Interviewer: The target is an ABM domain-containing protein from Alphaproteobacteria: MADLTNVAYFTAKPGRSGELGDELLQLVTPSRNEEGCLRYEIHQSNDVPDVWMVLEDWRHASDFKLHMNTPYVQAFMAKVPDLCVEDVEICGYQQRSPQV

The starting binder is a nanobody, numbered sequentially along its chain rather than by an antibody scheme: QVQLVESGGGSVQAGGSLRLSCAASGNTFILSYMGWFRQAPGKEREGVAALRTKSGETYYADSVKGRFTVSLDNAKNTVYLQMNSLKPEDTALYYCAATVWRDIRYWDDVKNWLYWGQGTQVTVSA

Predicted starting complex, target first:
């Protein structure tokens, strides 16, 4: 069961949504290979295609801290000011429903 | 990687003032809160002051309200702690901290803070 669920939103600059999506997708395999990662999914908004959402489940909050310090996440975050129009919003949640 | 580097610590007599600085570098775009914690010998690390980086809303421990002021220079990615009317009880190692969650329930809970500086010593003599 995950101690922490994150929902992160990224909004691409005009014309940059495909590039943002490609960069986000490159995070999936290395993130899922992290021992503490229980879910890592990339979603694109239906109504606002420039908006992308990352759904993450971490066994412990310390596993998310490790994730944020990996070289592939750091490389991605260095591109965010060029790709995105707004600050990243990361919202933390506790799962209250039983894990399936 | 986000890195936080404190400076400005030192020794001062009671009633004096010090100004701490914390320069943030790396992927600072994602930081939602920045603030200051302190740890005296034999005690647990405790929250001193914090702010939301976007709104500027500030938070203070009761023991420092009216004496300490936290502020942020966005152009320099630097958070400051102005410490006035210092008391011997303020003697501690002061840490800069930052986090990424849009909202945290308890600003002074160390578990909510992801990035930490090395600390800068503040010593207040009677």
């Amino acid at each position: 069961m995950a101690d922490l669920t994150n929902v992160a939103y990224f909004t691409a600059k005009p014309g940059r949504s495909g590039e943002l999506g490609d960069e986000l997708l490159q995070l999936v395999t290395p993130s899922r290979n992290e021992e503490g990662c229980l879910r890592y999914e990339i979603h694109q908004s239906n109504d606002v295609p420039d908006v992308w959402m990352v759904l993450e489940d971490w066994r412990h909050a310390s596993d998310f801290k490790l994730h944020m310090n990996t070289p592939y996440v750091q490389a991605f975050m260095a591109k965010v000011p060029d790709l995105c129009v707004e600050d990243v919003e990361i919202c933390g949640y506790q799962q209250r429903s039983p894990q399936v | 990687q986000v890195q936080l580097v404190e400076s400005g610590g030192g020794s001062v007599q009671a009633g004096g003032s010090l100004r701490l600085s914390c320069a943030a570098s790396g992927n600072t775009f994602i930081l939602s809160y920045m603030g200051w914690f302190r740890q005296a010998p034999g005690k647990e690390r405790e929250g001193v002051a914090a702010l939301r980086t976007k709104s500027g809303e500030t938070y203070y421990a009761d023991s420092v309200k009216g004496r300490f002021t936290v502020s942020l220079d966005n152009a320099k990615n630097t958070v400051y702690l102005q410490m006035n009317s210092l008391k011997p009880e303020d003697t501690a190692l002061y840490y800069c901290a930052a986090t990424v969650w849009r909202d945290i329930r308890y600003w002074d809970d160390v578990k909510n803070w992801l990035y930490w500086g090395q600390g800068t010593q503040v010593t207040v003599s009677a």

Where do they meet?

Designer: On a patch of target helices, strands and loop. The binder's Gln1 and its CDR1 residues Asn27, Phe29 and Ile30 meet the target's Gln74, Met77, Val80, Pro81 and Val88. Lys54 in CDR2 pairs with the target's Asp87. In CDR3, Val100, Trp101, Arg102 and Leu114 cover the target's helical Phe64 and Lys65 and strand residues including Glu89 to Cys91. Every structure and change in binding here is computed, not measured.

Interviewer: I'd welcome your opinion on whether F29R+R102I pushes the binder's affinity up or down.

Designer: Far down, by prediction. Phe29 rests on the target's Val80, Pro81 and Val88, while Arg102 forms a salt bridge with its Glu89. The mutant has no reliable placement on the target. It brings charge to a greasy patch and removes a charge that had a partner, so either change could be responsible.

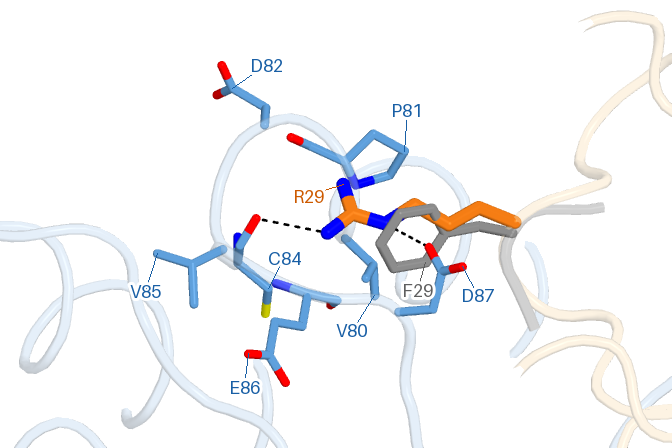
F29R near the target's Val80, Pro81 and Asp87, with the old side chain gray, the new one orange and target residues blue. Dashes in these pictures mark polar contacts in a single prediction; the discussion ignores those that don't recur across predictions.

Interviewer: Hypothetically, would F29L+L114F make the binder worse or better?

Designer: Much worse, the prediction says, and the bound arrangement is uncertain. Position 29 loses its ring, while CDR3 gains one where Leu114 fits against the target's Phe64 and Lys65. Both changes preserve hydrophobicity, which suggests that shape matters too. The starting design remains the running best.

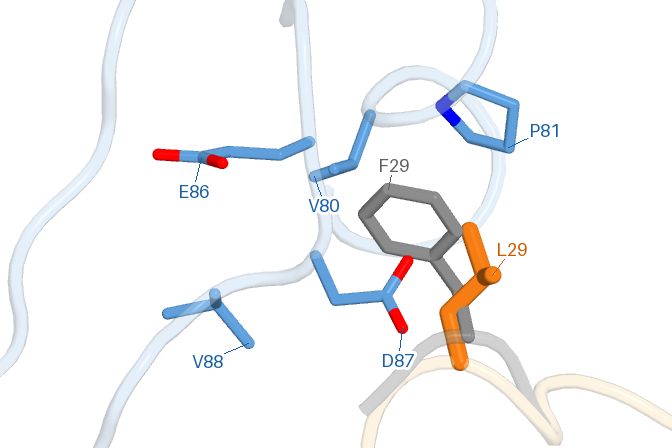
F29L beside the target's Val80, Pro81 and Val88.

Interviewer: Is the I30L+Y115L mutant worth pursuing for binding?

Designer: No, it is expected to bind far worse. Ile30 lies against the target's Val88, and Tyr115 in CDR3 only grazes its Met68 and Asn69. Moving a branch point and removing a peripheral ring look mild, yet no trustworthy complex emerges. Those modest contacts don't explain so large a loss.

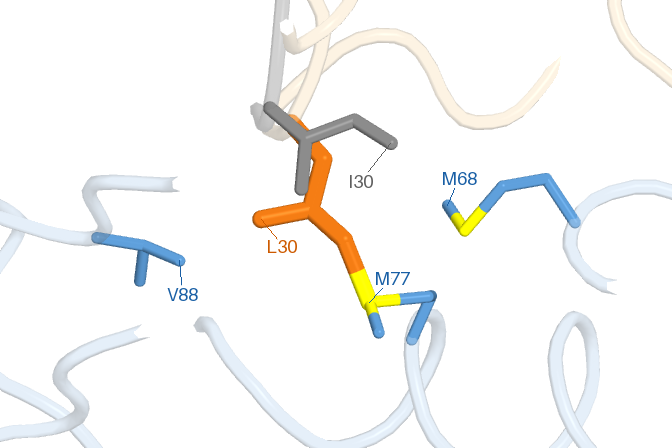
I30L with the target's Met68, Met77 and Val88.

Interviewer: Does F29H push affinity up or down?

Designer: Up, in the prediction. Like phenylalanine, histidine lays a flat ring on the target's Val80 and Pro81. It gives up the contact with Val88, but packs against Met77 and hydrogen-bonds to that residue's backbone. I infer that a ring with a polar nitrogen suits this spot, where a backbone group is available amid nonpolar side chains. F29H is carried forward as the running best.

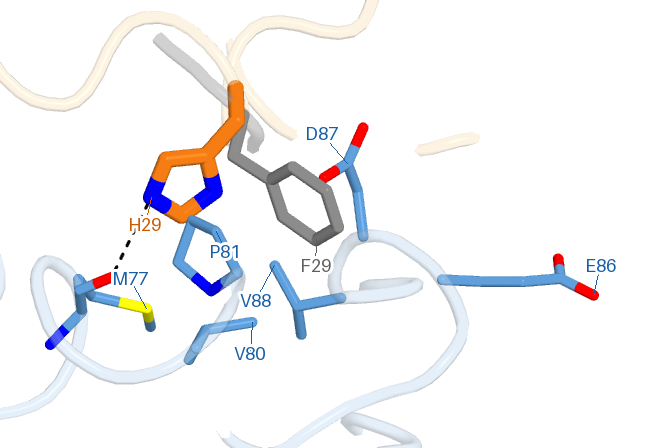
F29H among the target's Met77, Val80, Pro81 and Val88.

Interviewer: Would H29L make that design worse or better?

Designer: It is predicted to be far worse. Leucine keeps only the contact with the target's Val80 and cannot make histidine's hydrogen bond. The binder's Gln1 and Asn27 also lose their bonds to Gln74, and Asn27 its bond to Ala78. New contacts form with the target's Asn69, Val88 and Ile90, but apparently don't compensate.

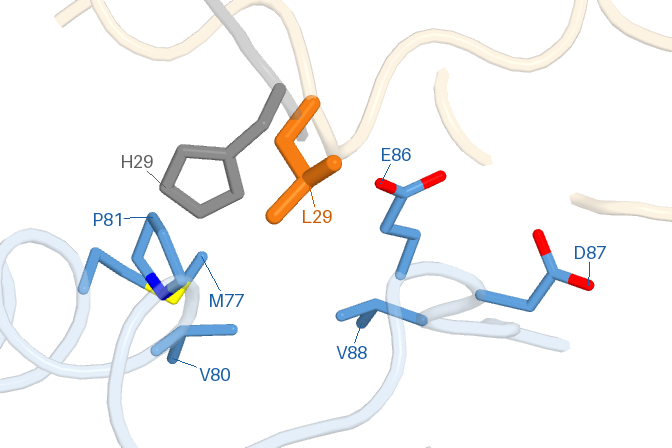
H29L beside the target's Met77, Val80 and Pro81.

Interviewer: Is N27Y worth pursuing?

Designer: No, its predicted binding is much weaker. In the running best, Asn27 hydrogen-bonds to the backbone of the target's Gln74 and Ala78 and nestles against Met77 and Ala78. With tyrosine, the binder finds no convincing position. A large ring probably cannot stand in for a short amide held so close to a helix.

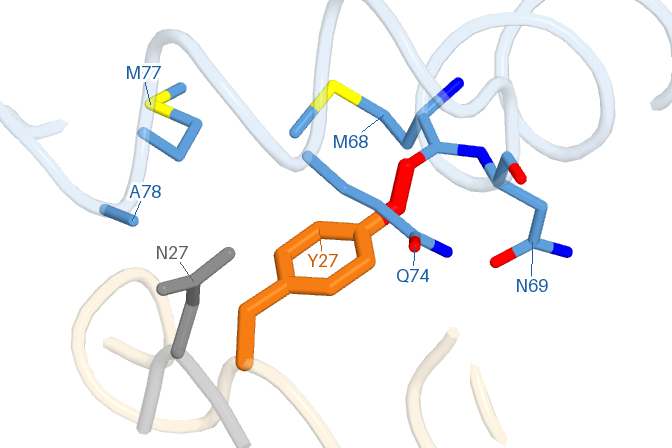
N27Y near the target's Gln74, Met77 and Ala78.

Interviewer: Which way does R102P move affinity?

Designer: Sharply down, as computed. Proline still lies against the target's Glu89, Ile90 and Cys91, but it lacks both the charge for Arg102's salt bridge to Glu89 and a backbone NH. The backbone hydrogen bond with Ile90 disappears, as does the binder's bond from Leu114 to Lys65. Packing alone seems insufficient along this strand.

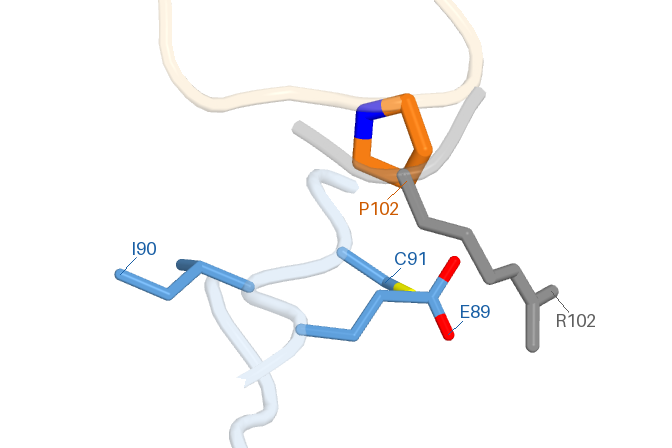
R102P alongside the target's Glu89, Ile90 and Cys91.

Interviewer: Would H29G+W107F make binding worse or better?

Designer: Far worse, by prediction. Glycine gives up histidine's hold on the target's Met77, Val80 and Pro81 and merely brushes Asp87. The binder's Gln1 and Asn27 lose their hydrogen bonds to that helix, although Tyr115 gains contact with Lys65. Position 107 in CDR3 has no lasting target contact with either side chain. I suspect the missing histidine, but an indirect effect of W107F is possible.

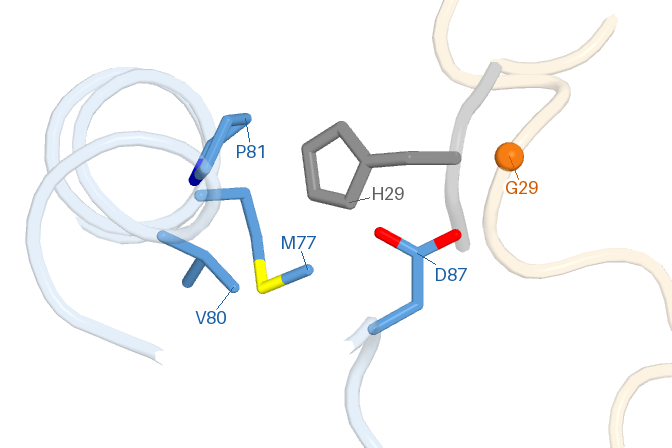
H29G with the target's Met77, Val80, Pro81 and Asp87.

Interviewer: Does N27Y+I30T merit pursuing?

Designer: No, it should bind far worse according to the prediction, and its placement is unresolved. Tyrosine again removes Asn27's amide, while threonine puts a hydroxyl where Ile30 touches the target's Met77 and Val88. N27Y alone already causes a large loss, so we learn little about threonine, except that it offers no rescue.

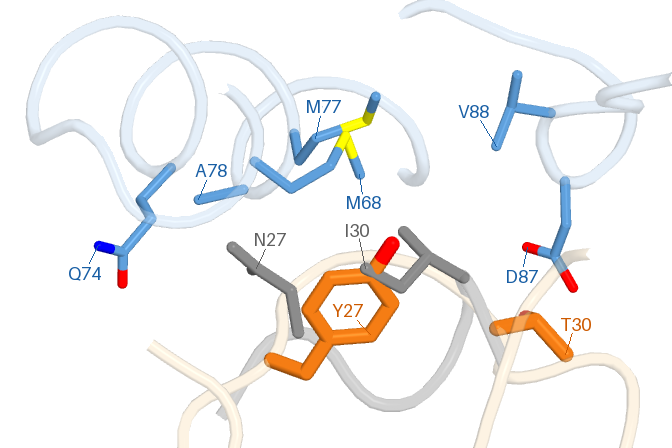
N27Y+I30T laid onto the earlier design's pose, near the target's Gln74, Met77, Ala78 and Val88.

Interviewer: What is your opinion of H29N: affinity up or down?

Designer: Predicted affinity falls a long way. Asparagine can donate a hydrogen bond, yet it only skims the target's Met77 and Asp87, without histidine's bond or packing. The binder's Gln1 and Asn27 lose their bonds to Gln74, while Tyr115 picks up Lys65. Together with leucine, this suggests position 29 benefits from ring shape and polarity combined.

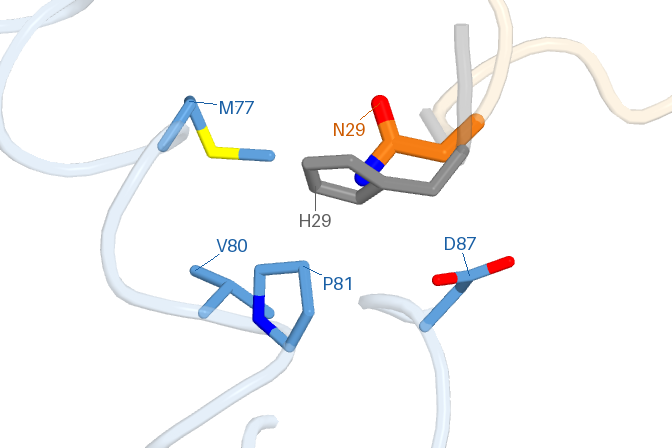
H29N near the target's Met77, Val80, Pro81 and Asp87.

Interviewer: Hypothetically, is the binder worse or better with N27L+Y115R?

Designer: Much worse in the model, with no dependable bound structure. Leucine is close to asparagine in size, but its side chain cannot hydrogen-bond to the target's Gln74 or Ala78. Arginine adds charge where Tyr115 lightly meets the target's Met68 and Asn69. The lost amide is a plausible cause, though the changes aren't separated.

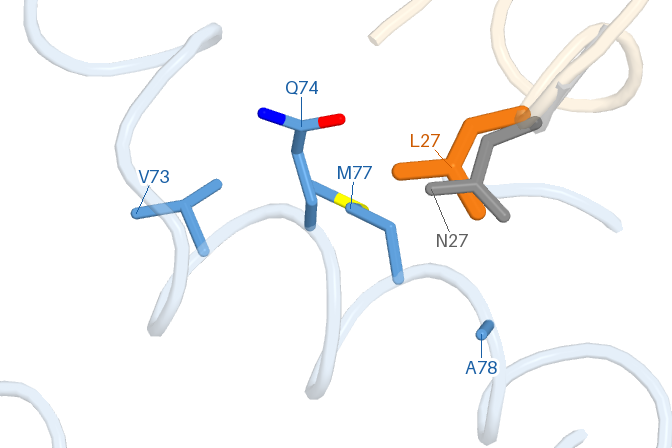
N27L laid onto the earlier design's pose, beside the target's Gln74, Met77 and Ala78.

Interviewer: Is H29F+R105E worth pursuing for binding?

Designer: No, it is computed to bind far worse. The restored phenylalanine still covers the target's Met77, Val80 and Pro81, but lacks the hydrogen bond, consistent with the earlier preference for histidine. Position 105 in CDR3 makes no steady contact with either charge. Reversing that charge may still contribute, in a way the contacts don't show.

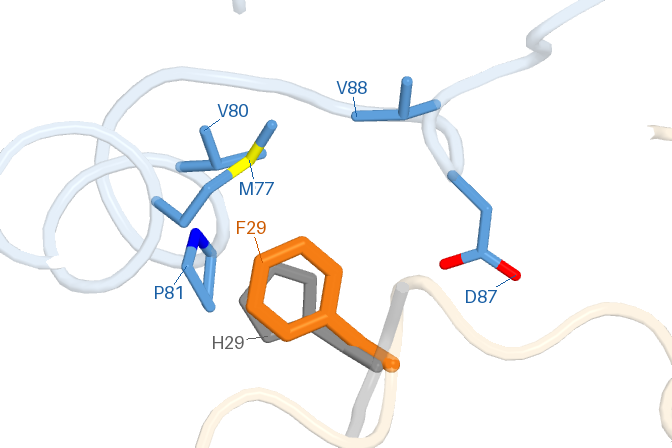
H29F against the target's Met77, Val80 and Pro81.

Interviewer: Does R105P+V110Q send affinity up or down?

Designer: Up, the prediction says. Neither CDR3 position touches the target consistently, before or after, so contacts don't explain the gain. Proline restricts the backbone and might help hold the loop in its binding shape, while glutamine might suit solvent better than valine. Those are guesses, and neither change can take the credit alone. Both join His29 in the running best.

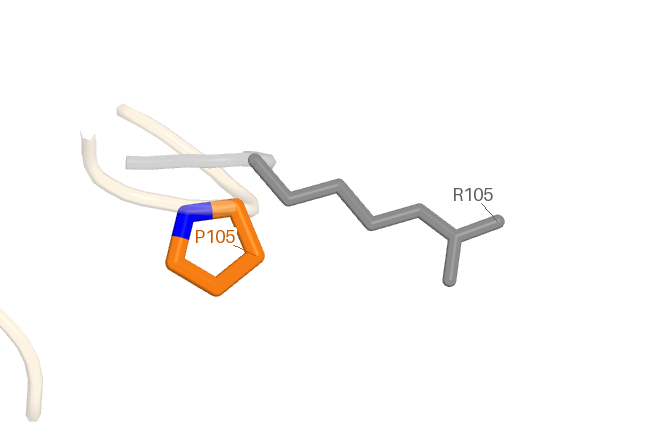
R105P, with no target residue close enough to be drawn.

Interviewer: Would N27R make this design worse or better?

Designer: Far worse, as modelled. Arginine keeps a hydrogen bond to the backbone of the target's Gln74, but loses the one to Ala78 and the packing on the helix. The binder's His29 leaves Met77 and Val80 and bonds to Asp87 instead, while Trp101 gains contact with Gly92. The longer side chain seems to unseat its CDR1 neighbor.

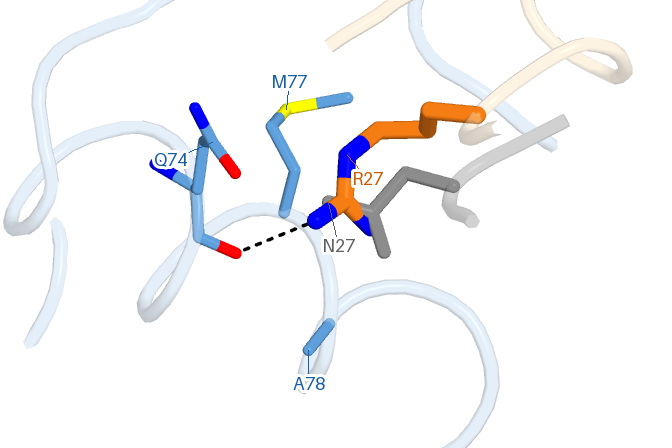
N27R beside the target's Gln74, Met77 and Ala78.

Interviewer: Is N27S+V100T one to pursue?

Designer: No, expected binding is much weaker, and the binder's position is unclear. Serine is polar, but may be too short to span the target's Gln74 and Ala78 as Asn27 does. Threonine keeps Val100's shape while presenting a hydroxyl to the target's nonpolar Phe64 and Ile90. Either change could be costly.

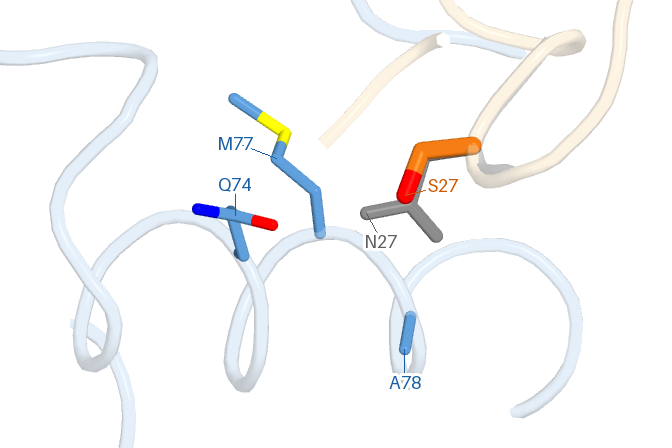
N27S laid onto the earlier design's pose, with the target's Gln74, Met77 and Ala78.

Interviewer: I'd welcome your view on whether Y115W raises or lowers affinity.

Designer: Neither, it seems, as predicted binding is about the same. Where tyrosine makes only glancing contact, tryptophan packs on the target's Met68 and hydrogen-bonds to Asn69. Perhaps those gains at the rim are offset by the cost of positioning a larger ring. Extra contacts need not improve a design, and the running best keeps Tyr115.

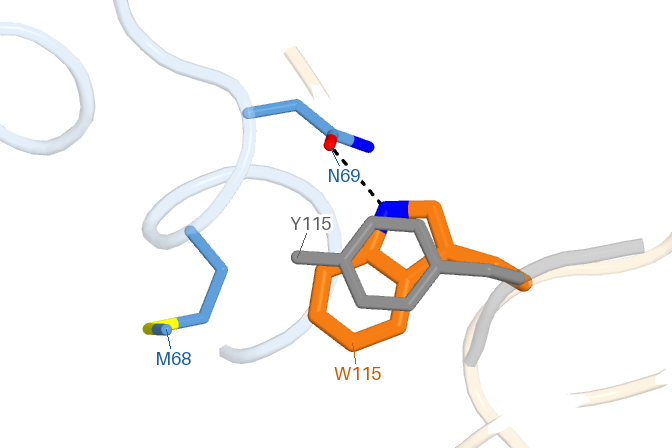
Y115W next to the target's Met68 and Asn69.

Interviewer: Would L114R+Y115F leave the binder worse or better?

Designer: Far worse by prediction, with no settled way of docking. Leu114 packs on the target's Phe64 and Lys65 and hydrogen-bonds to Lys65 through its own backbone. Arginine would put a positive charge beside that lysine, while phenylalanine removes only Tyr115's hydroxyl. I suspect the arginine more, but this pair doesn't isolate it.

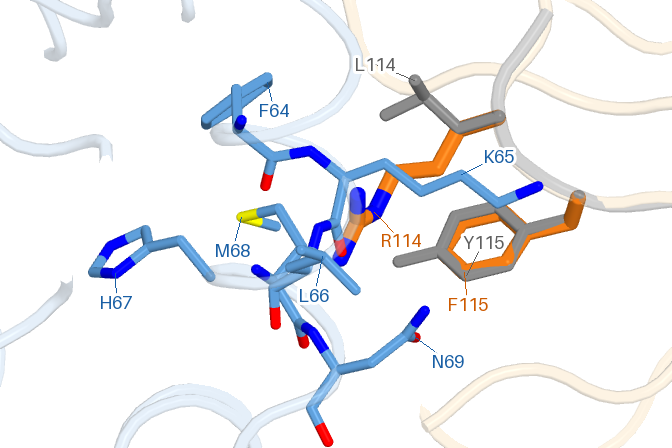
L114R+Y115F laid onto the earlier design's pose, along the target's Phe64 to Asn69.

Interviewer: Is the N27G mutant worth pursuing?

Designer: No, computed binding drops steeply. Glycine keeps none of Asn27's steady contacts, and the loss spreads: the binder's Gln1, His29 and Ile30 stop packing on the target's Gln74, Val80 and Val88, respectively. Glycine adds no bulk, so crowding cannot be the whole explanation at this position. Asparagine probably holds the surrounding loop in place.

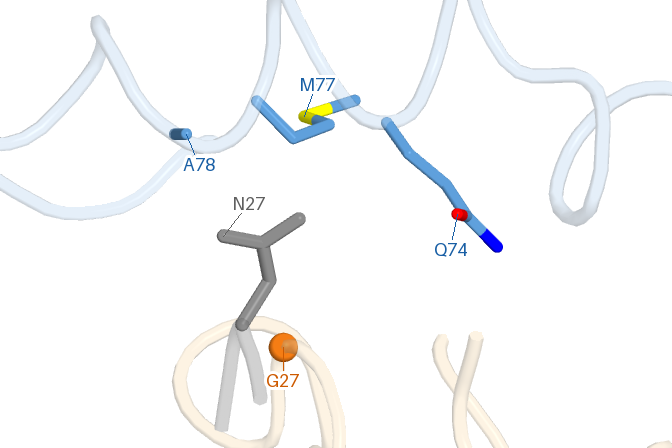
N27G with the target's Gln74, Met77 and Ala78.

Interviewer: Does N27K push affinity up or down?

Designer: Far down in the prediction, and no credible bound arrangement appears. Lysine can donate hydrogen bonds, but from the end of a long, flexible, charged chain. That seems a poor substitute for a compact amide tucked against the backbone of the target's Gln74 and Ala78.

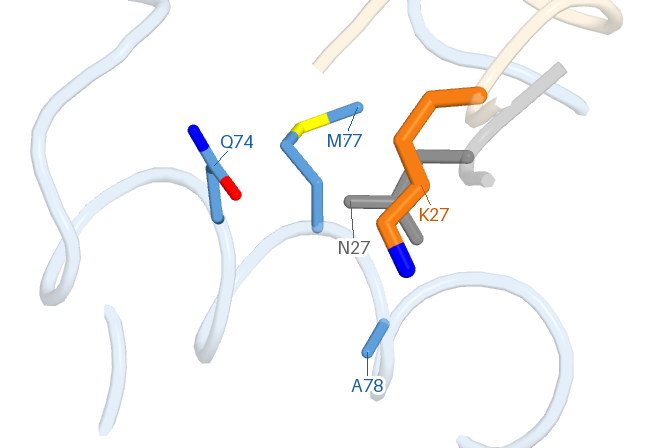
N27K near the target's Gln74, Met77 and Ala78.

Interviewer: Which design comes out best overall?

Designer: The one carrying F29H+R105P+V110Q. It is predicted to bind far better than the start, with a confidently modelled interface: QVQLVESGGGSVQAGGSLRLSCAASGNTHILSYMGWFRQAPGKEREGVAALRTKSGETYYADSVKGRFTVSLDNAKNTVYLQMNSLKPEDTALYYCAATVWRDIPYWDDQKNWLYWGQGTQVTVSA

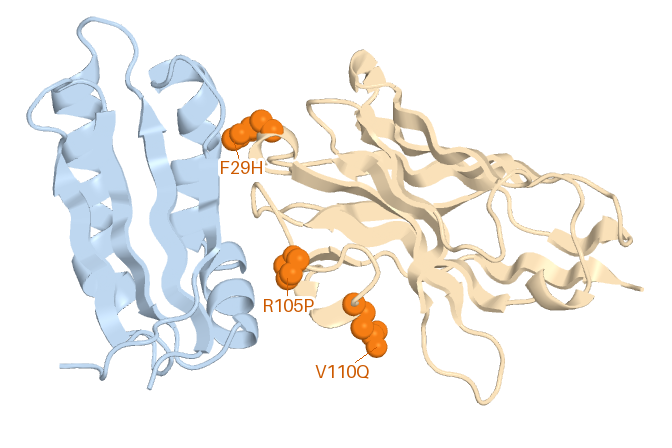
The whole final complex, with the target pale blue, the binder pale orange and side chains that differ from the start as orange spheres.

Interviewer: What does this target want from a binder?

Designer: In CDR1, the predictions favor side chains that both pack on the target's helix and hydrogen-bond to its backbone: Asn27 at Gln74 and Ala78, and His29 at Met77, with its ring over Val80 and Pro81. Nonpolar Ile30 sits beside them.

In CDR3, they favor Arg102, with its charge facing the target's Glu89 and its backbone bonded to Ile90. The best design also keeps nonpolar Val100 and Leu114 against the target's Phe64, though these, like Ile30, change only in paired mutants. Gln1, Trp101 and the salt bridge from Lys54 to the target's Asp87 complete the interface but are never varied. Away from the contact surface, Pro105 and Gln110 are favored as a pair.

The predictions argue against replacing Asn27 with something larger or smaller, losing the ring at position 29, or putting proline at 102, and they show no clear reward for a bigger ring at 115.